Researcher: The target is a protein-disulfide reductase from Dracunculus medinensis. What is the site like?

Modeller: It spans strands, loops and neighbouring helices, mixing hydrophobic side chains with polar and charged ones. All structures and binding effects here are computed, so they are plausible estimates rather than measurements.

Researcher: The target sequence is: LLYFSSGWCGYCKLFTPKLKKWYEEAGKKEGIEIIWISRDRAAEDQVEYYEKSLPNVPYIPFGDNHIQELLTKYKVKTIPAAMLVNNEGEVVEMDARNKIEVNDMKNTFVYECIFV

The starting design, a 70-residue minibinder with three helices, is: PAAAYAGTPRYRSAVEISRQRLRQGAEAGEDDEPDEVLVRRLMAILRVLGFSRSDAREIAEEVLRRFRNQ

The two are predicted to dock like this:
Amino acid sequence: LLYFSSGWCGYCKLFTPKLKKWYEEAGKKEGIEIIWISRDRAAEDQVEYYEKSLPNVPYIPFGDNHIQELLTKYKVKTIPAAMLVNNEGEVVEMDARNKIEVNDMKNTFVYECIFV
Amino acid sequence: PAAAYAGTPRYRSAVEISRQRLRQGAEAGEDDEPDEVLVRRLMAILRVLGFSRSDAREIAEEVLRRFRNQ
Repeated sequence: LLYFSSGWCGYCKLFTPKLKKWYEEAGKKEGIEIIWISRDRAAEDQVEYYEKSLPNVPYIPFGDNHIQELLTKYKVKTIPAAMLVNNEGEVVEMDARNKIEVNDMKNTFVYECIFV
Repeated sequence: PAAAYAGTPRYRSAVEISRQRLRQGAEAGEDDEPDEVLVRRLMAILRVLGFSRSDAREIAEEVLRRFRNQ
């Protein structure tokens, strides 16, 4: 699952706690891997928001070219954005934010006939 | 091989993100998992970052080897 957000985004401040709760209560048990892609403007802001609000998941280092590559590839225009992708980088759930917000703590993303 | 990418920003980023994942897993009690399980978890991340299956495996195995030798 790819999560795009920033500490200065008001909607992100409302959503991030819900994502953290979902991940800790359900998503981790479902085997979901999260990568956080920060839209913060400085490395210090990225670290501050991560430490205050994000679950213990990997994030792309500040200034890394992968940030823009993923924004472009997945056509991210607004934040917060959450997308479930498979091991091939294909989007399997474009609106993961909505599914997490409706608080379905079991089987949030349990479906998939994934052909490799 | 993955070593051919050594020193590039893309390779350094992949290594750093993979190291983050292993540290976070160790904090969550994953350090007793078989190496193949950990490699597959790292590969899932690296594949999303655009690495081929073979490159993702090489990076994951190297990062895990270094992590275990700390």

Each design is compared with the reference, the best so far, and all substitutions are in the binder. What does A28D+A44H do?

Modeller: It is predicted to be tolerated, with binding about unchanged, so the reference stays. Asp28 in helix 1 forms a salt bridge with target Lys28, and His44 in helix 2 hydrogen-bonds to target Asn87. Both alanines only graze these partners, but the cost of shedding water may cancel the polar gains.

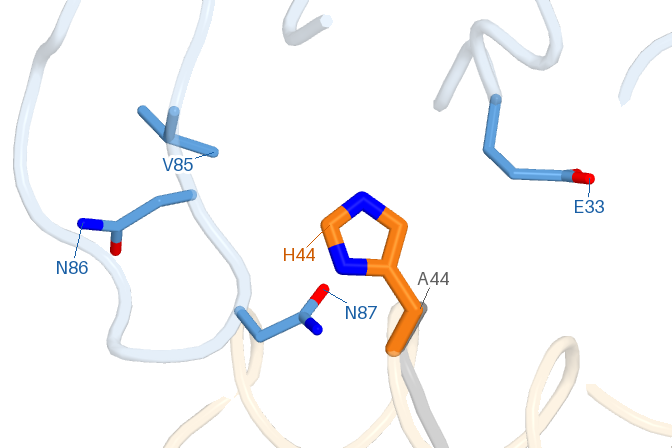
A44H near target Glu33, Val85 and Asn87, with the old side chain gray, the new one orange and target residues blue. The close-ups each come from a single predicted structure, whose polar contacts are dashed; only those that persist from model to model count as bonds in the text.

Researcher: And S13T+R47F+L49F?

Modeller: Computed binding goes up, making this the reference. In helix 1, Thr13 keeps serine's hydrogen bond to target Asp64, adds one to His66 and rests against both. In helix 2, Phe47 trades a salt bridge with target Glu88 for contact with Asn87, while Phe49, like leucine, meets target His66. Fuller packing may help, but no substitution can be credited alone.

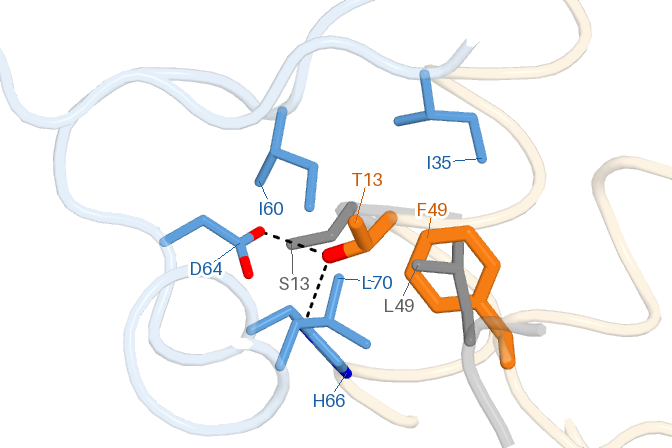
S13T and L49F near target Ile60, Asp64 and His66.

Researcher: What about R10H+R21Q?

Modeller: Predicted affinity is much lower. In helix 1, His10 makes fuller contact with target His66, but Gln21 replaces arginine's salt bridge to target Glu33 with a neutral hydrogen bond. Losing that charge pairing is a plausible cause.

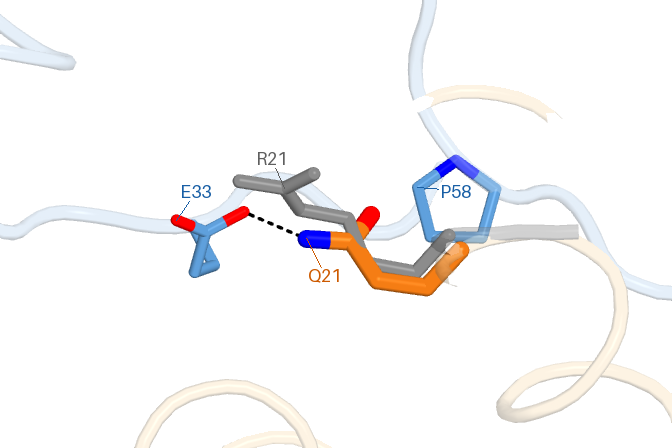
R21Q beside target Glu33 and Pro58.

Researcher: How does Q20N+R21I fare?

Modeller: Computed binding goes down sharply. Asn20, one carbon shorter than glutamine, still touches target Pro58 but loses Tyr59, including the hydrogen bond to its backbone. Ile21 lies against target Glu33 without pairing with its charge. Both reach and charge may matter.

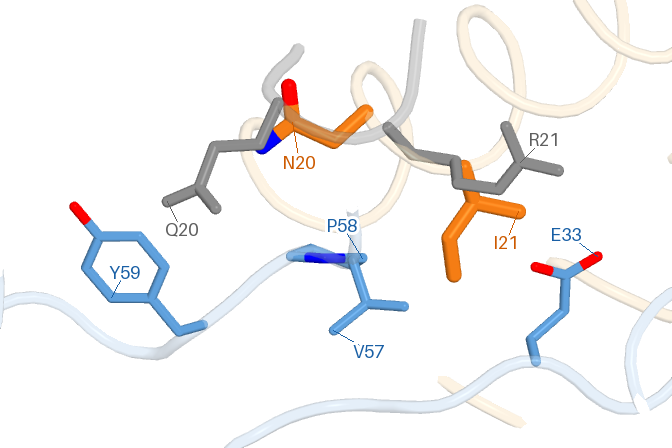
Q20N and R21I near target Glu33, Pro58 and Tyr59.

Researcher: And R21A+A28S?

Modeller: The pair is predicted to be damaging. Ala21 gives up the salt bridge and scarcely reaches target Glu33 or Pro58, while Ser28, like alanine, only brushes the target. That again suggests a role for binder Arg21.

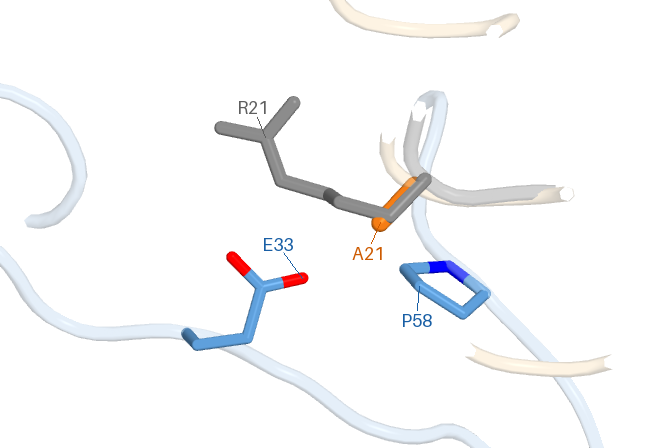
R21A with target Glu33 and Pro58.

Researcher: What happens with I17V+E33W?

Modeller: Predicted affinity is higher, and both are carried forward. Val17 in helix 1 keeps target Pro58 but loses Tyr59 and Ile60. In a binder loop, Trp33 grazes target Lys28, where glutamate has no steady partner. Binder Arg41 gains contact with target Gly31 and a hydrogen bond to the Lys28 backbone, so the benefit may be indirect.

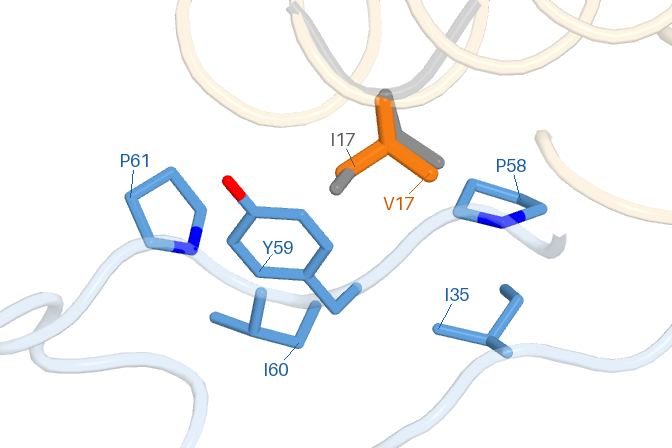
I17V among target Ile35, Pro58, Tyr59 and Ile60.

Researcher: What about T13W+Q24W+R53L?

Modeller: It is predicted to be severely damaging. In the reference, Thr13 hydrogen-bonds to target Asp64, Gln24 to target Tyr50 and the Val57 backbone, and Arg53 in helix 3 touches target Val116. The altered binder cannot be placed reliably, so crowding by the tryptophans is only a guess.

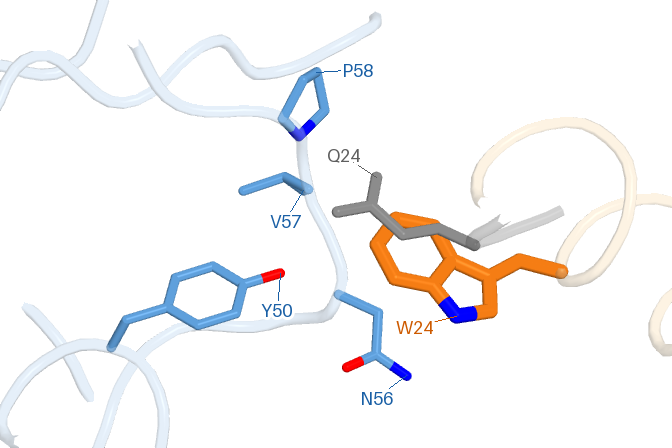
Q24W near target Tyr50, Asn56, Val57 and Pro58.

Researcher: And R40N+R41A+F47Y, all in helix 2?

Modeller: Computed binding goes down. Ala41 still touches target Glu33 but loses the salt bridge, along with arginine's contacts to target Lys28 and Gly31. That seems the likeliest cause, since binder position 40 has little contact to lose and Tyr47 stays against target Asn87.

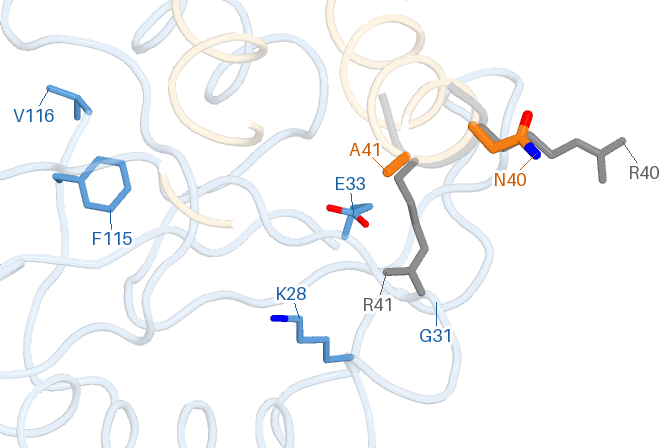
R40N and R41A with target Lys28, Gly31, Glu33 and Val116.

Researcher: What does P1S+Q24G do?

Modeller: It is predicted to be advantageous and becomes the reference. The binder's first residue has no steady contact either way. Gly24 in helix 1 gives up glutamine's contacts with target Tyr50, Val57 and Pro58, and its backbone hydrogen-bonds to Asn56. Removing the side chain may let the helix settle closer, though the contacts alone do not explain the gain.

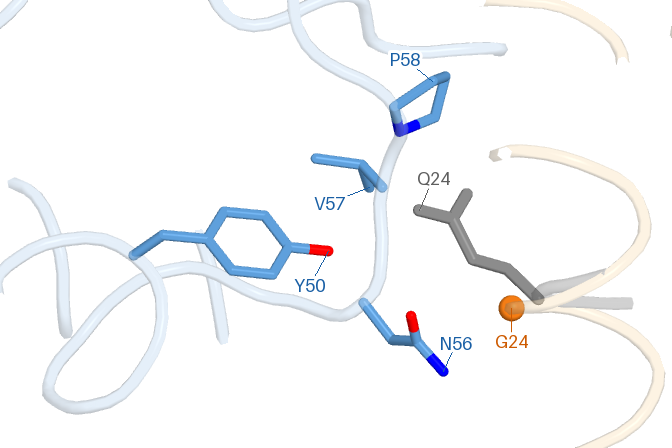
Q24G beside target Tyr50, Asn56, Val57 and Pro58.

Researcher: How about A28F+I45L+F47M?

Modeller: Predicted affinity is lower. Phe28 reaches target Asn56, Leu45 in helix 2 adds target Glu33 and Pro58 to the existing Ile35 contact, and Met47 keeps target Asn87. The contacts leave the decline unexplained, and more of them need not mean a better fit.

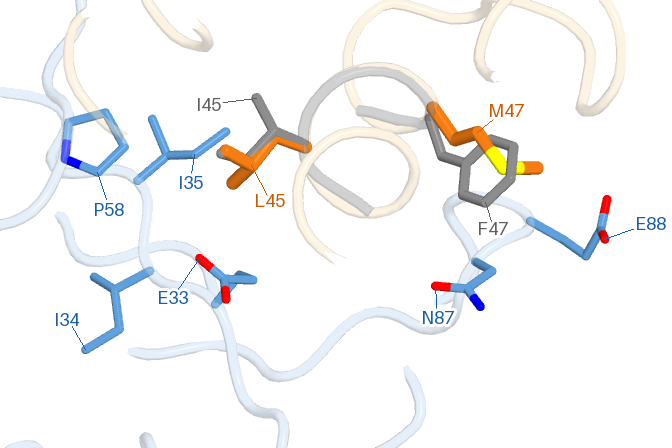
I45L and F47M near target Glu33, Ile35, Pro58 and Asn87.

Researcher: And F47K+F49L?

Modeller: Computed binding goes down steeply. Lys47 still touches target Asn87. Leu49 keeps target His66 and bonds to it through its own backbone, but loses Ile60. Binder Gly24 and Glu30 also lose their polar links to target Asn56 and Lys28. The Phe49 ring may help seat the whole binder.

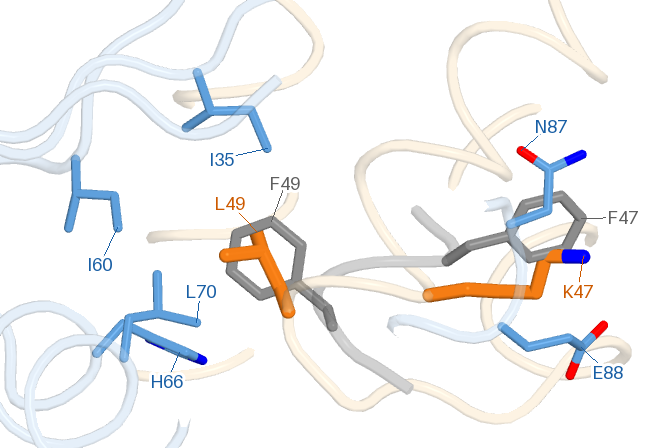
F47K and F49L with target Ile60, His66 and Asn87.

Researcher: What about A3S+L46A+R66E?

Modeller: Computed binding goes up, and this is the new reference. These positions, in the binder's opening loop, helix 2 and helix 3, have no steady target contact before or after. Elsewhere, Thr13 regains a hydrogen bond to target His66 and Glu30 settles against target Lys28, perhaps through an adjustment of the binder's fold.

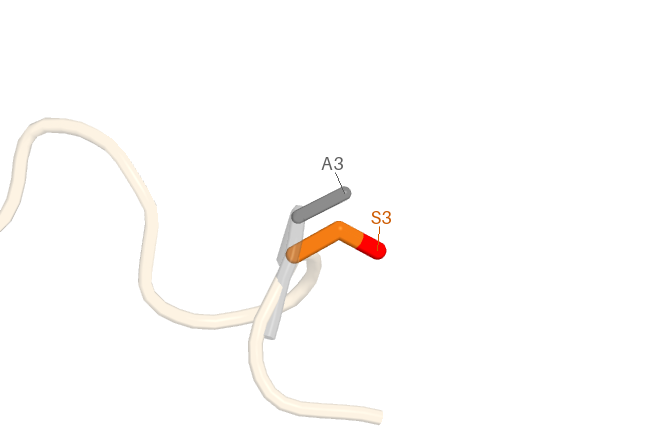
A3S, with no target residue near enough to draw.

Researcher: And S3A+G24N+F47R?

Modeller: The combination is predicted to be damaging. Ala3 stays clear of the target, Asn24 keeps the backbone bond to target Asn56 and adds packing, and Arg47 swaps packing against target Asn87 for a bond to its backbone and a salt bridge with Glu88. Binder Glu30, Trp33 and Arg41 all lose interactions with target Lys28, which may outweigh those gains.

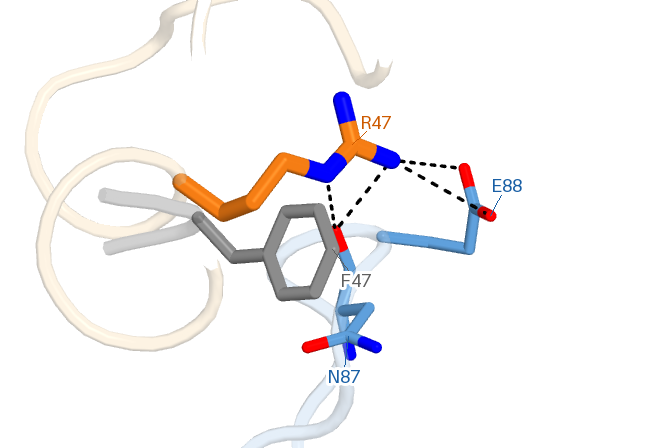
F47R beside target Asn87 and Glu88.

Researcher: How does P9S+G24F+F47K do?

Modeller: Predicted affinity is lower. Ser9, like proline, skims target His66. Phe24 spreads over target Tyr50 and Asn56 through Pro58, and Lys47 adds a salt bridge with target Glu88. However, the binder shifts, losing glycine's backbone bond and the contacts of Glu30 and Trp33 with target Lys28. The new interactions may pull it out of position.

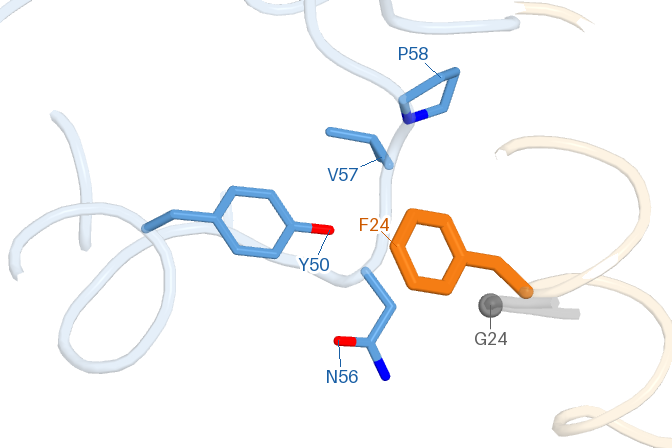
G24F near target Tyr50, Asn56, Val57 and Pro58.

Researcher: What about E16L+F47M?

Modeller: Computed binding goes down. Leu16 in helix 1 remains marginal to target Pro61, and Met47 keeps target Asn87. Other binder residues lose interactions with target Lys28 and Glu33. A flexible chain may steady helix 2 less well than phenylalanine, but that effect is not isolated.

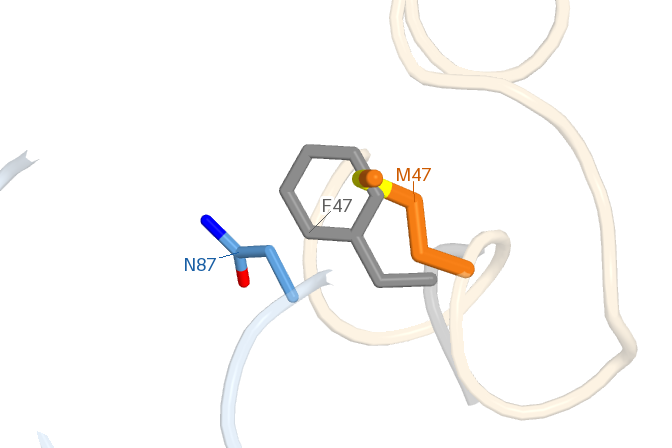
F47M beside target Asn87.

Researcher: And V17I+V48L+F49H?

Modeller: Predicted affinity is far lower. Both valines touch target Ile35, whereas Ile17 trades it for target Ile60 and Leu48 for target Tyr74. His49 hydrogen-bonds to target His66 but loses Ile60, and binder Thr13 loses His66. Larger aliphatic groups combined with a more polar ring probably fit this hydrophobic patch poorly.

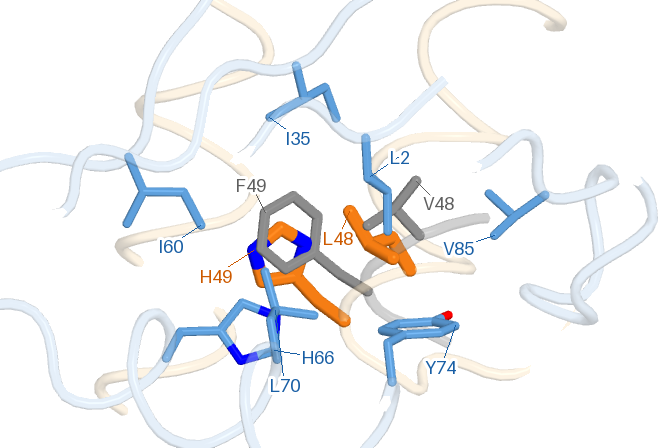
V48L and F49H among target Leu2, Ile35, Ile60, His66, Leu70 and Tyr74.

Researcher: What does P9K+E16Y+R41V do?

Modeller: It is predicted to be strongly damaging. Lys9 still only brushes target His66, and Tyr16 gains packing against target Pro61. Val41, short and uncharged, loses arginine's salt bridge with target Glu33 and its contacts with Lys28 and Gly31, plausibly the main cost.

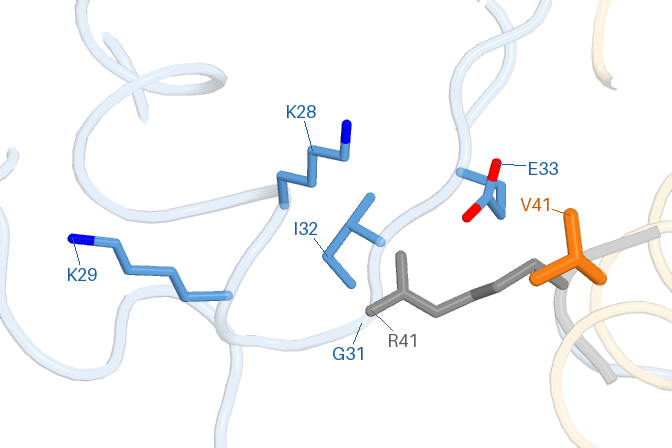
R41V near target Lys28, Gly31 and Glu33.

Researcher: And A28S+R41A+R53Y?

Modeller: Computed binding goes down. Ser28 gains a hydrogen bond to target Asn56, and Tyr53 loses a faint contact with target Asn87. Ala41 again retains only packing against target Glu33, consistent with a need for arginine's length and charge.

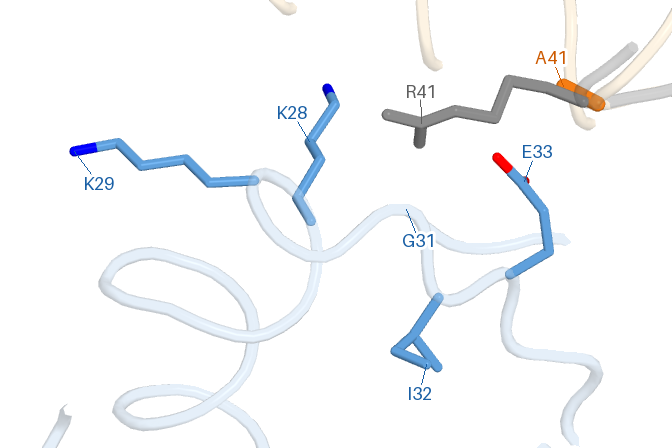
R41A near target Lys28, Gly31 and Glu33.

Researcher: Which design is best overall?

Modeller: The one carrying P1S+A3S+S13T+I17V+Q24G+E33W+L46A+R47F+L49F+R66E. Its predicted affinity is far higher than the starting design's, and its interface is modelled with confidence.

Its sequence is: SASAYAGTPRYRTAVEVSRQRLRGGAEAGEDDWPDEVLVRRLMAIAFVFGFSRSDAREIAEEVLREFRNQ

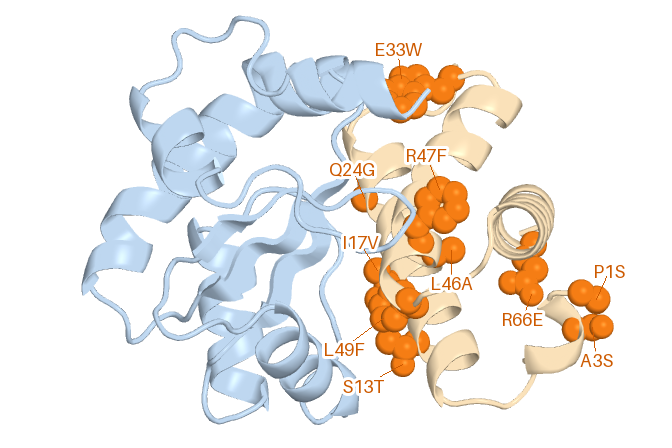
The final complex, with the target pale blue, the binder pale orange and side chains that differ from the start as orange spheres.

Researcher: What does this target want from a binder?

Modeller: The predictions favor compact hydrophobic side chains, Val17, Ile45 and Val48, around target Ile35, with Phe49 against target Ile60 and His66, and Phe47 against target Asn87. They favor long, positive Arg21 and Arg41 at target Glu33, and acidic Glu30 with aromatic Trp33 at target Lys28. Hydrogen bonds run from Thr13 to target Asp64 and His66, from Gln20 to the target's Tyr59 backbone, and from the Gly24 backbone to target Asn56.

On the binder, they disfavor removing either arginine, replacing either phenylalanine, or adding bulk at positions 17, 24 and 48, even when new contacts appear. Because the substitutions come in groups, each single-position preference remains an inference.